# Nanobody mutations against the bacterial ribonuclease VapC

The starting design was a nanobody (VHH) with no reliably predicted position on its target, the bacterial ribonuclease VapC. All structures and outcomes here were computed, so they describe modelled interfaces that no experiment has checked. Residues are numbered sequentially along each chain, without an antibody scheme.

Target sequence: MCKRREEGPEKVILVDTDVLIWVLRGREDIVRRFEEALEEKEGFVFITPVQEAEIFAGARKGEESLINSFLSSLKNIPIDSESGSRAGEYLAKYGKSHGTTLADAFVAAVASVNGLKLWTLNRKHFPMLKREDFFS

Starting binder sequence: QVQLVQSGGGLVQAGGSLRLSCAASVRIPSGYPLGWYRQAPGKQRELVADIFLRGLTFYADSGKGRFTISRDNAKNTVYLQMNRLKPEDTAVYYCHAGRYGDPGSDAWGQGTQVTVSS

Predicted complex (target, then binder):
């Protein structure tokens, strides 16, 4: 867990897989926003092993070097037992009603346990999070 | 079509330095990864360093701490500064630009020989 010099939680963010894929594909508006997040003086950009797994699972032959170089330049938060318990609670509440996947539950759990705002293009996948828990 | 034209390289004594340059024919946005690869005789081409966005850099272990990648957007040029060169750095070096999910976007420089004598 990293703390900012100022109390501005928008600068300490966890990035969902869909955002990372668009950065890799060079979508201009997302790239610009991602660059701004990386350049924030007191900001931190995190991923978890979930995003890493999802991106590598979709990798084509010849893309591994780019994916590895990009992801290894980001900070990766390990998934611990507290996040596992929290993810289990989310699945129990929202798995049937909202189709929450294990992957989404873990991403939400890591964000919640670590006090991070989540950057995603699909907020509907995260019914357990409030509006203020998203990076906008 | 992006064309990449390399310069620099040559023969250098072990412990010496070289700077490789790669000029792009058009402006390359920061969302377009730029990198340096090398290929020694009988070996596969391997990533040496790349730069993505506004300064996310990656270095392969073989050159980490000795090599620095940078870009000059005003000149549409990417550089590889290689210090404390070793004979095992001897290879043809290629600059590369390519976008994830678009193999037709790949562009390679013509290659430049770097030879490090002991």
């Amino acid at each position: 867990m990293c703390k900012r010099r100022e109390e501005g939680p928008e600068k300490v963010i966890l990035v969902d897989t869909d955002v990372l894929i668009w950065v890799l594909r060079g979508r201009e508006d997302i790239v610009r926003r991602f660059e701004e997040a990386l350049e924030e003086k007191e900001g931190f950009v995190f991923i978890t092993p979930v995003q890493e797994a999802e991106i590598f699972a979709g990798a084509r032959k010849g893309e591994e070097s780019l994916i590895n170089s990009f992801l290894s330049s980001l900070k990766n938060i390990p998934i611990d037992s507290e996040s596992g318990s929290r993810a289990g609670e989310y699945l129990a509440k929202y798995g049937k009603s909202h189709g929450t996947t294990l992957a989404d539950a873990f991403v939400a759990a890591v964000a919640s346990v670590n006090g991070l705002k989540l950057w995603t293009l699909n907020r509907k996948h995260f019914p357990m999070l409030k509006r203020e828990d998203f990076f906008s | 079509q992006v064309q990449l034209v390399q310069s620099g390289g040559g023969l250098v004594q072990a412990g010496g330095s070289l700077r490789l340059s790669c000029a792009a024919s058009v402006r390359i946005p920061s969302g377009y990864p730029l990198g340096w690869y090398r290929q020694a005789p009988g070996k596969q081409r391997e990533l040496v360093a790349d730069i993505f966005l506004r300064g996310l850099t990656f270095y392969a272990d073989s050159g980490k701490g000795r090599f620095t990648i940078s870009r000059d957007n005003a000149k549409n040029t990417v550089y590889l500064q290689m210090n404390r060169l070793k004979p095992e750095d001897t290879a043809v070096y290629y600059c590369h630009a390519g976008r994830y999910g678009d193999p037709g976007s790949d562009a390679w420089g013509q290659g430049t020989q770097v030879t490090v004598s002991s």

## Trial 1

F58N in CDR2 and Y100F in CDR3 were together predicted to weaken binding. Neither this variant nor the start had a dependable pose, so contacts could not explain the difference. The start remained the working design.

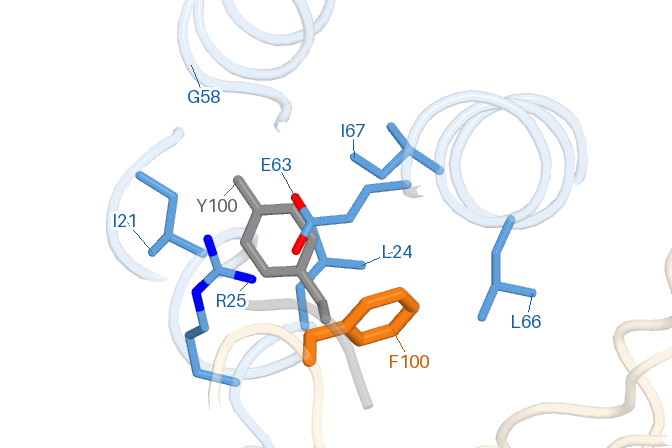
Y100F near target L24, R25 and L66, with the old side chain gray, the new one orange and target residues blue. The close-ups each come from a single predicted structure, whose polar contacts are dashed; the discussion ignores those that don't recur across predictions.

## Trial 2

The combination of F58L, R99Y and G101N was inferior by the score. Its placement stayed uncertain, leaving no contacts to interpret, and the mutations were dropped.

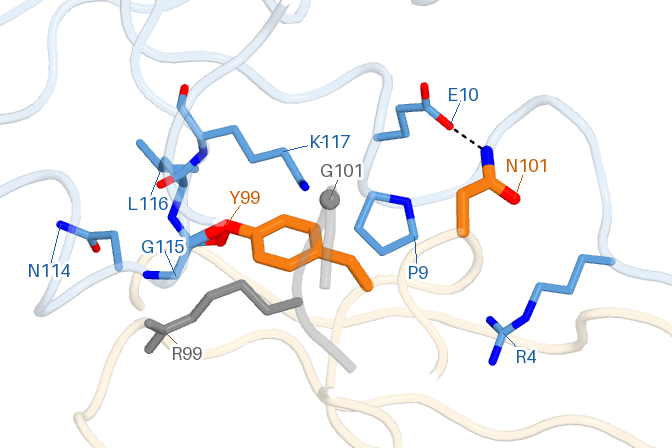
R99Y and G101N near target R4, E10 and N114, with the old binder laid onto the new pose.

## Trial 3

Pairing F58N with R99Q was predicted to strengthen binding, and both entered the working design. A defined pose emerged in which binder N58 hydrogen-bonded to target S65. Binder Q99 lay against target R25 and hydrogen-bonded to its backbone, while its own backbone bonded to target R60.

Removing a positive charge near two target arginines may have helped, although neither mutation was tested alone.

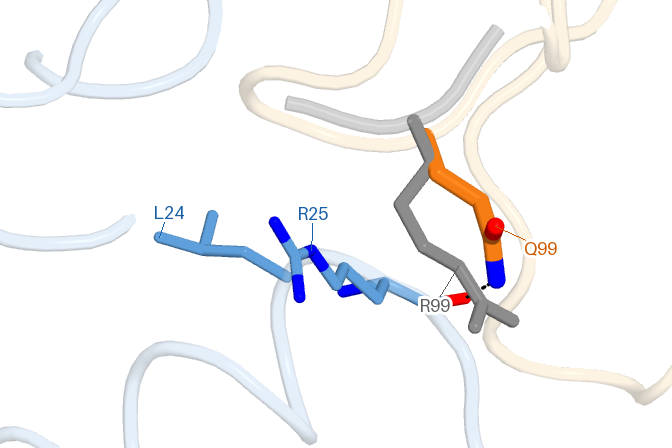
R99Q beside target L24 and R25, with the old binder laid onto the new pose.

## Trial 4

S30D, R54K and Y100F gave a design inferior by the score. Beforehand, binder S30 had grazed target V31 and E35, and binder R54 had formed salt bridges with target E35 and E39. Binder Y100 had nestled among target residues including I21, L24 and I67, hydrogen-bonding to the target's I55 backbone.

Phenylalanine lacks the hydroxyl for that bond, but the variant could not be placed reliably and the cause stayed open.

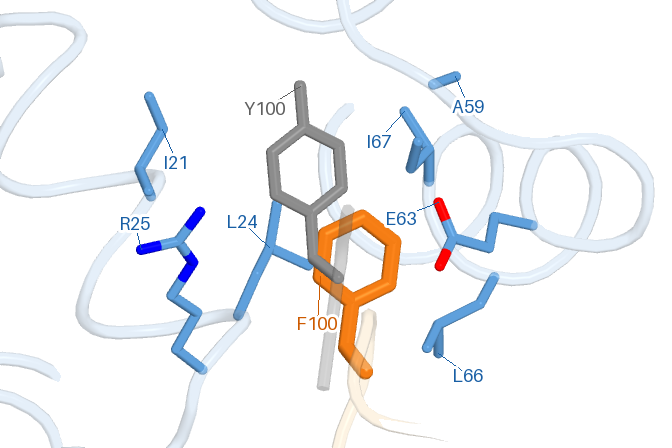
Y100F among target I21, L24, A59 and I67.

## Trial 5

The CDR1 mutations G31N and P33L were predicted to strengthen binding greatly, and both were kept. Binder G31 had only brushed target G26 and V31, whereas N31 hydrogen-bonded to the backbones of target L24 and R25 and rested on G26. Binder L33 kept proline's contact with target L66 and added S69.

The pose also shifted. Binder D50 and N58 gained hydrogen bonds to target S69, and binder L56 reached target L38. Binder R27 lost a salt bridge with target E28, while binder F52 and L53 left target L66 and F70, respectively. The new amide, the larger hydrophobic side chain and the repositioning could all have contributed.

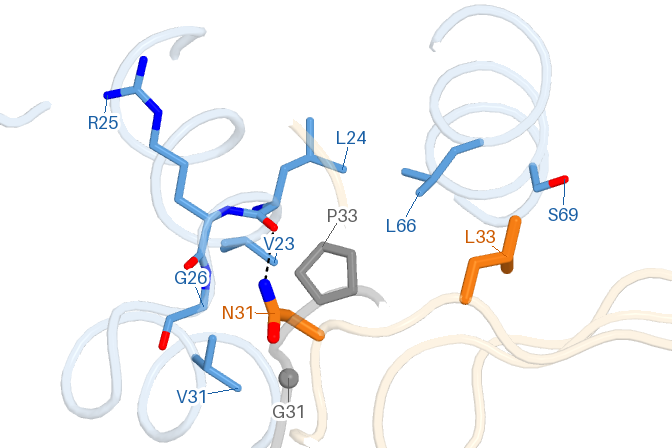
G31N and P33L with target L24, R25, G26, L66 and S69.

## Trial 6

With F52T and N58H, the design was far inferior by the score. Binder F52 had covered target L24 and F70, and binder N58 had hydrogen-bonded to target S72 and the S69 backbone. The variant had no trustworthy pose. Threonine may have been too small for the hydrophobic patch, or histidine poorly shaped for those bonds.

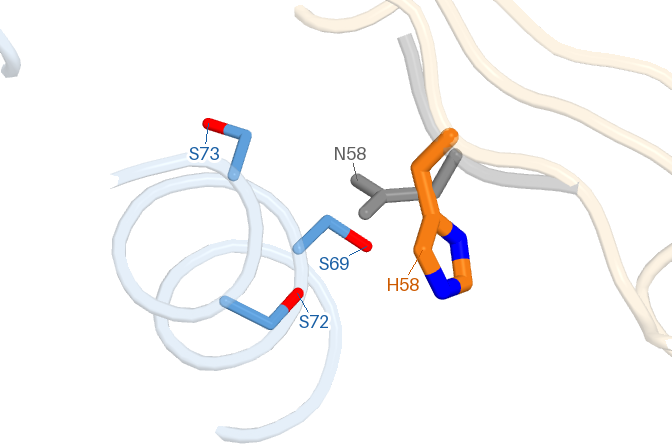
N58H near target S69, S72 and S73, with the variant laid onto the earlier design's pose.

## Trial 7

Much weaker binding was predicted for N58F with G101D, and the placement became uncertain. Phenylalanine could not supply the side-chain hydrogen bonds of binder N58 to target S69 and S72. Binder G101 had bonded through its backbone to target E63, so aspartate there may also have brought like charges together.

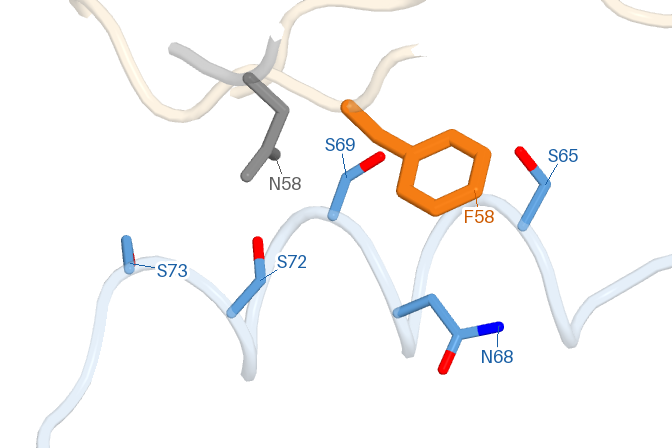
N58F beside target S65, S69 and S72.

## Trial 8

F52L and G98Y were far inferior by the score. Binder L52 still met target F70 but lost the ring's contact with target L24. Binder Y98 pressed against target E63 and L66, where glycine had scarcely reached L66. The added contact did not rescue the pair, perhaps because covering L24 mattered more or because tyrosine strained CDR3.

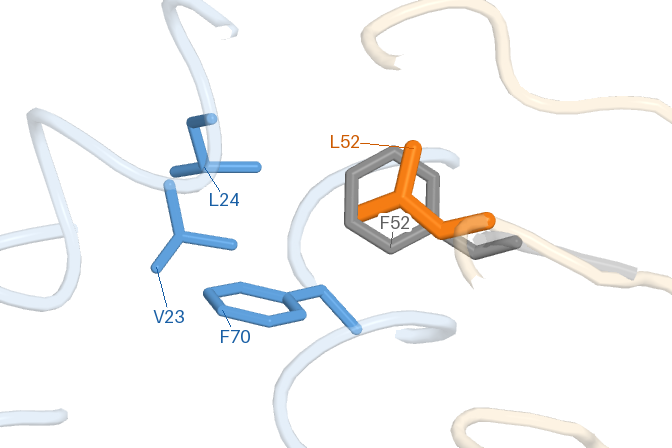
F52L with target V23, L24 and F70.

## Trial 9

Changing CDR2 with D50E, L53V and L56F was predicted to weaken binding sharply. Binder D50 had hydrogen-bonded to target S69, binder L53 had leaned on target F34 and E35, and binder L56 had sat among target L38, F70, S73 and L74. No dependable pose remained. Each mutation preserved charge or hydrophobicity, suggesting that size and shape mattered somewhere in this set.

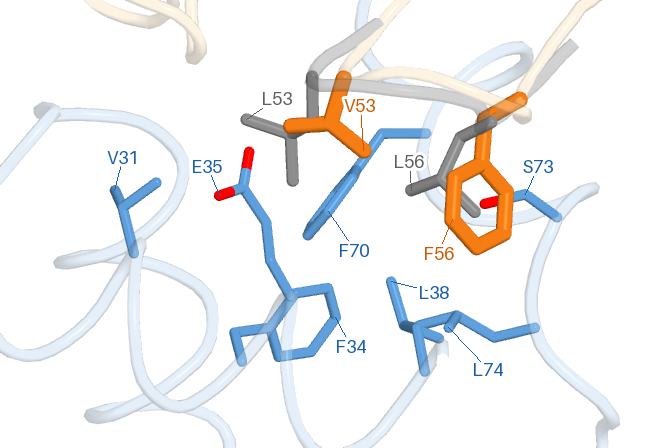
L56F and L53V near target F34, E35, L38 and F70.

## Trial 10

The F52Y and T57V variant proved inferior by the score. Binder Y52 stayed on target F70 and gained a hydrogen bond to the target's V23 backbone, but lost contact with L24. Binder position 57 only skimmed target S73 with either side chain. The new polar bond may have been a poor exchange for hydrophobic packing, though T57V could also have contributed.

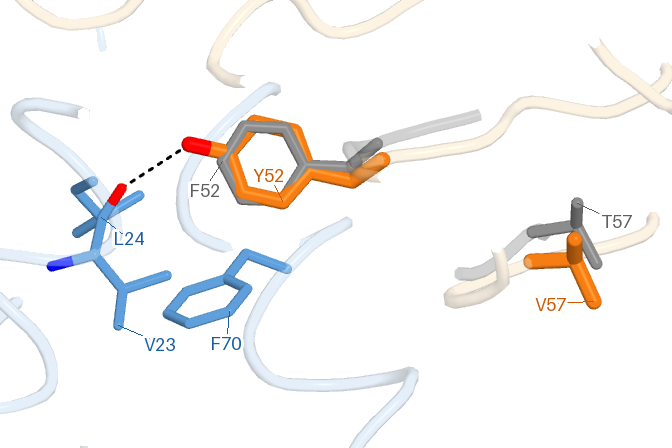
F52Y and T57V, shown with target V23, L24 and F70.

## Trial 11

F52G plus Y100F was predicted to weaken binding greatly, and the binder's position became unclear. Glycine removed the ring that had spanned target L24 and F70. Binder F100 retained a ring where tyrosine had contacted target L24, R25, E63, L66 and I67. The loss at position 52 seemed the likelier cause, but was not isolated.

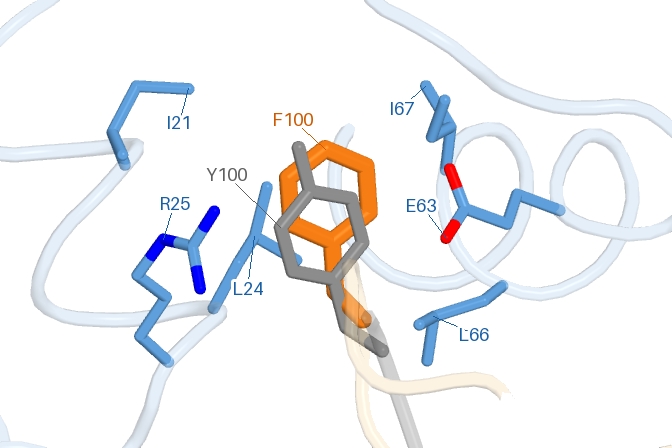
Y100F among target L24, R25, E63, L66 and I67.

## Trial 12

By the score, D50T with Y100H was far inferior, and no reliable pose was found. Threonine may have disrupted binder D50's hydrogen bond to target S69. Histidine also offered a smaller, more polar ring to the hydrophobic surface of target L24, L66 and I67.

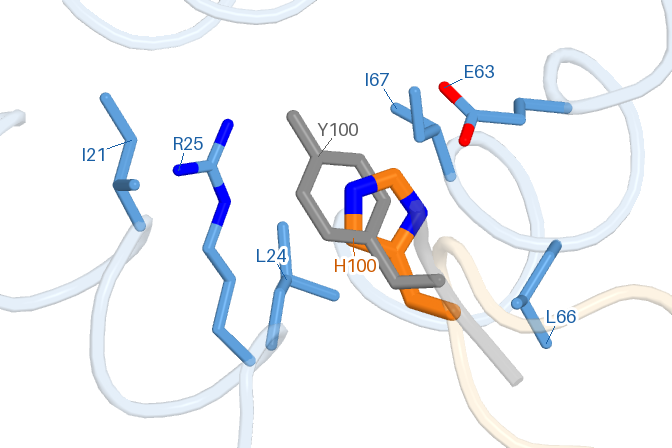
Y100H near target I21, L24, L66 and I67.

## Trial 13

S30R and L56M were predicted to weaken binding substantially. Binder S30 had made only glancing contact with target V31, while binder L56 had occupied the patch around target L38, F70 and L74. Arginine's bulk or methionine's flexibility could have been costly, but the variant's placement was too uncertain to tell.

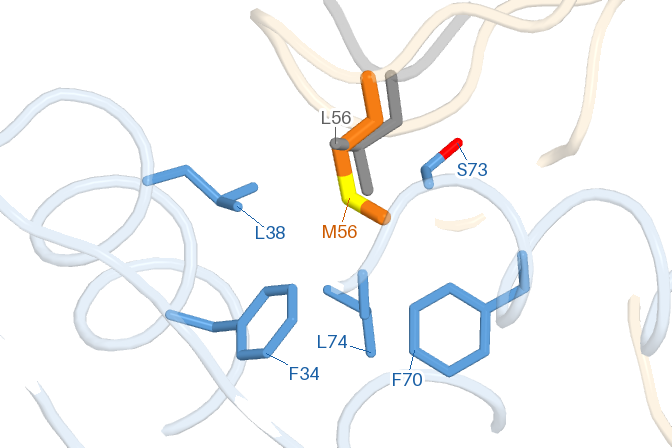
L56M beside target L38, F70, S73 and L74.

## Trial 14

Together, G98A, Y100F and G101E were superior by the score and joined the working design. Binder A98, like glycine, hardly touched target L66. Binder F100 kept tyrosine's packing partners and added target I21. Binder E101 preserved the backbone hydrogen bond to target E63, lay against target R25 and R60, and formed a salt bridge with R25.

An acid beside two arginines and a nonpolar ring among hydrophobic residues both plausibly helped, though their shares were not separated. Y100F had appeared earlier only in losing combinations, so those results had been a poor guide to it.

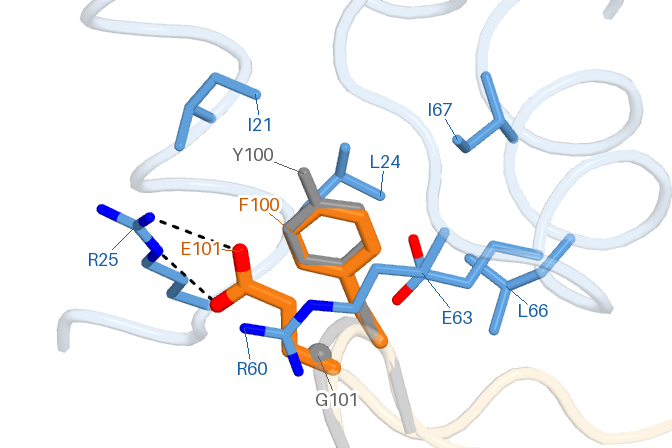
Y100F and G101E with target I21, R25, R60 and E63.

## Trial 15

I28L and S30D left predicted binding essentially unchanged and were not kept. Binder position 28 had no lasting target contact with either side chain, and binder D30 lost only serine's faint touch on target V31. Both positions appeared peripheral.

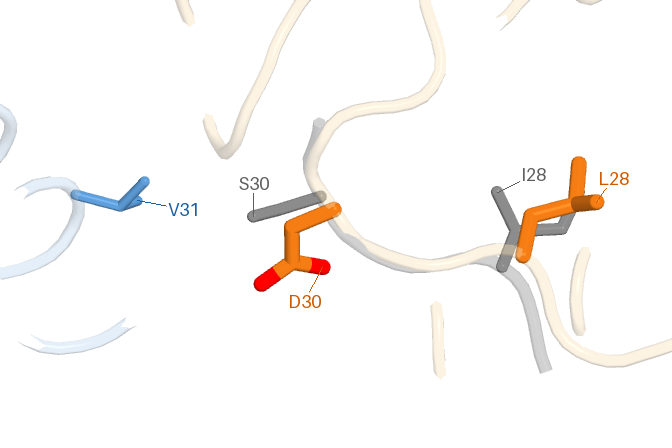
S30D and I28L, shown with target V31.

## Trial 16

Introducing L56F, N58Y and E101F made the design far inferior by the score, with no settled pose. The mutations replaced a leucine fitted against target L38 and F70, an amide bonded to target S69 and S72, and an acid paired with target R25. The aromatic rings may have crowded the interface while sacrificing polar bonds.

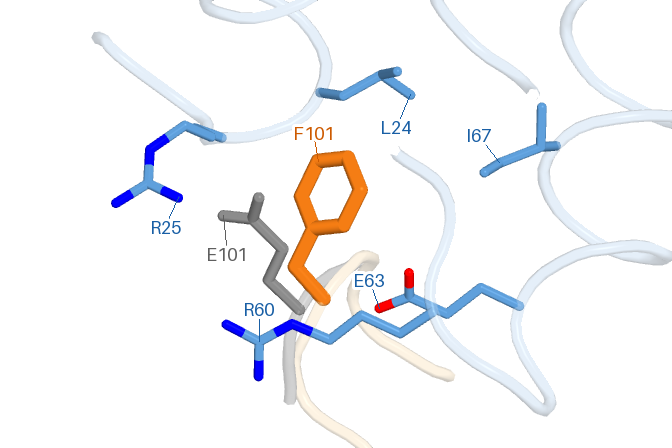
E101F near target R25, R60 and E63.

## Trial 17

I28L with R54K was about level by the score, and the working design stayed as it was. Binder L28 again made no steady contact. Binder K54 kept arginine's packing and backbone hydrogen bond with target E35 and its salt bridge with target E39, losing the bridge to E35. Either positive side chain therefore seemed adequate.

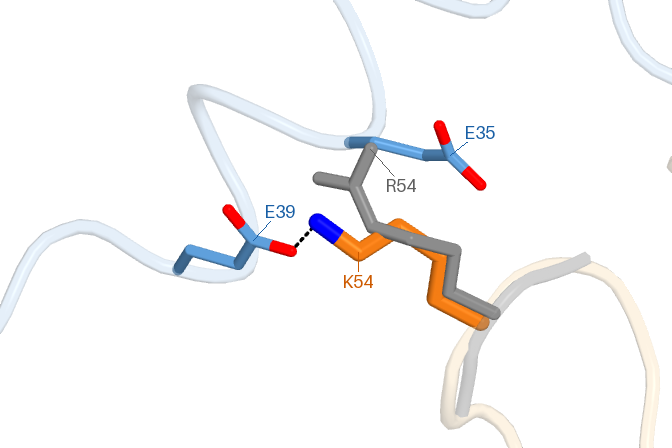
R54K beside target E35 and E39.

## The final design and what the target wants

The best design came from trial 14 and carried G31N, P33L, F58N, G98A, R99Q, Y100F and G101E. It was far superior to the start by the score, with a confidently predicted interface.

Final binder sequence: QVQLVQSGGGLVQAGGSLRLSCAASVRIPSNYLLGWYRQAPGKQRELVADIFLRGLTNYADSGKGRFTISRDNAKNTVYLQMNRLKPEDTAVYYCHAAQFEDPGSDAWGQGTQVTVSS

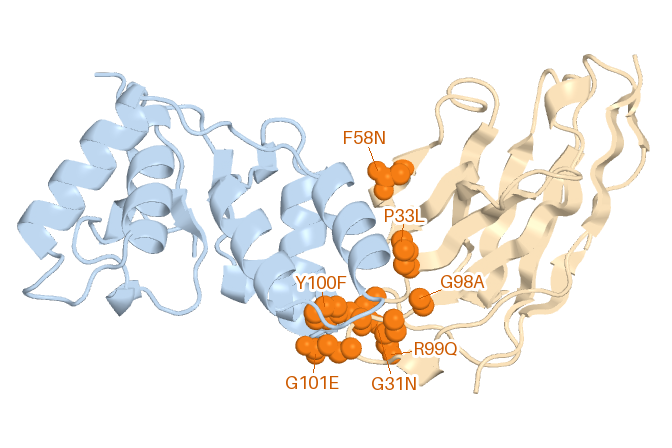
The final complex, with the target pale blue, the binder pale orange and side chains that differ from the start as orange spheres.

The predictions favored hydrophobic side chains against the target's helices: binder F52 on target L24 and F70, and binder F100 among target I21, L24, L66 and I67. Binder leucines 33, 53 and 56 extended this cover to target L66, F34 and L38, respectively.

Around that core, they favored compact hydrogen-bonding groups, with binder N31 at the target's L24 and R25 backbones and binder D50 and N58 at target S69. Charges were complementary, with arginine or lysine at binder position 54 facing target E35 and E39, and binder E101 facing target R25 and R60.

The predictions disfavored replacing binder F52, placing aromatic rings at binder positions 56 or 58, and changing binder D50. Those mutations always came with others, so each caution is an inference from combinations.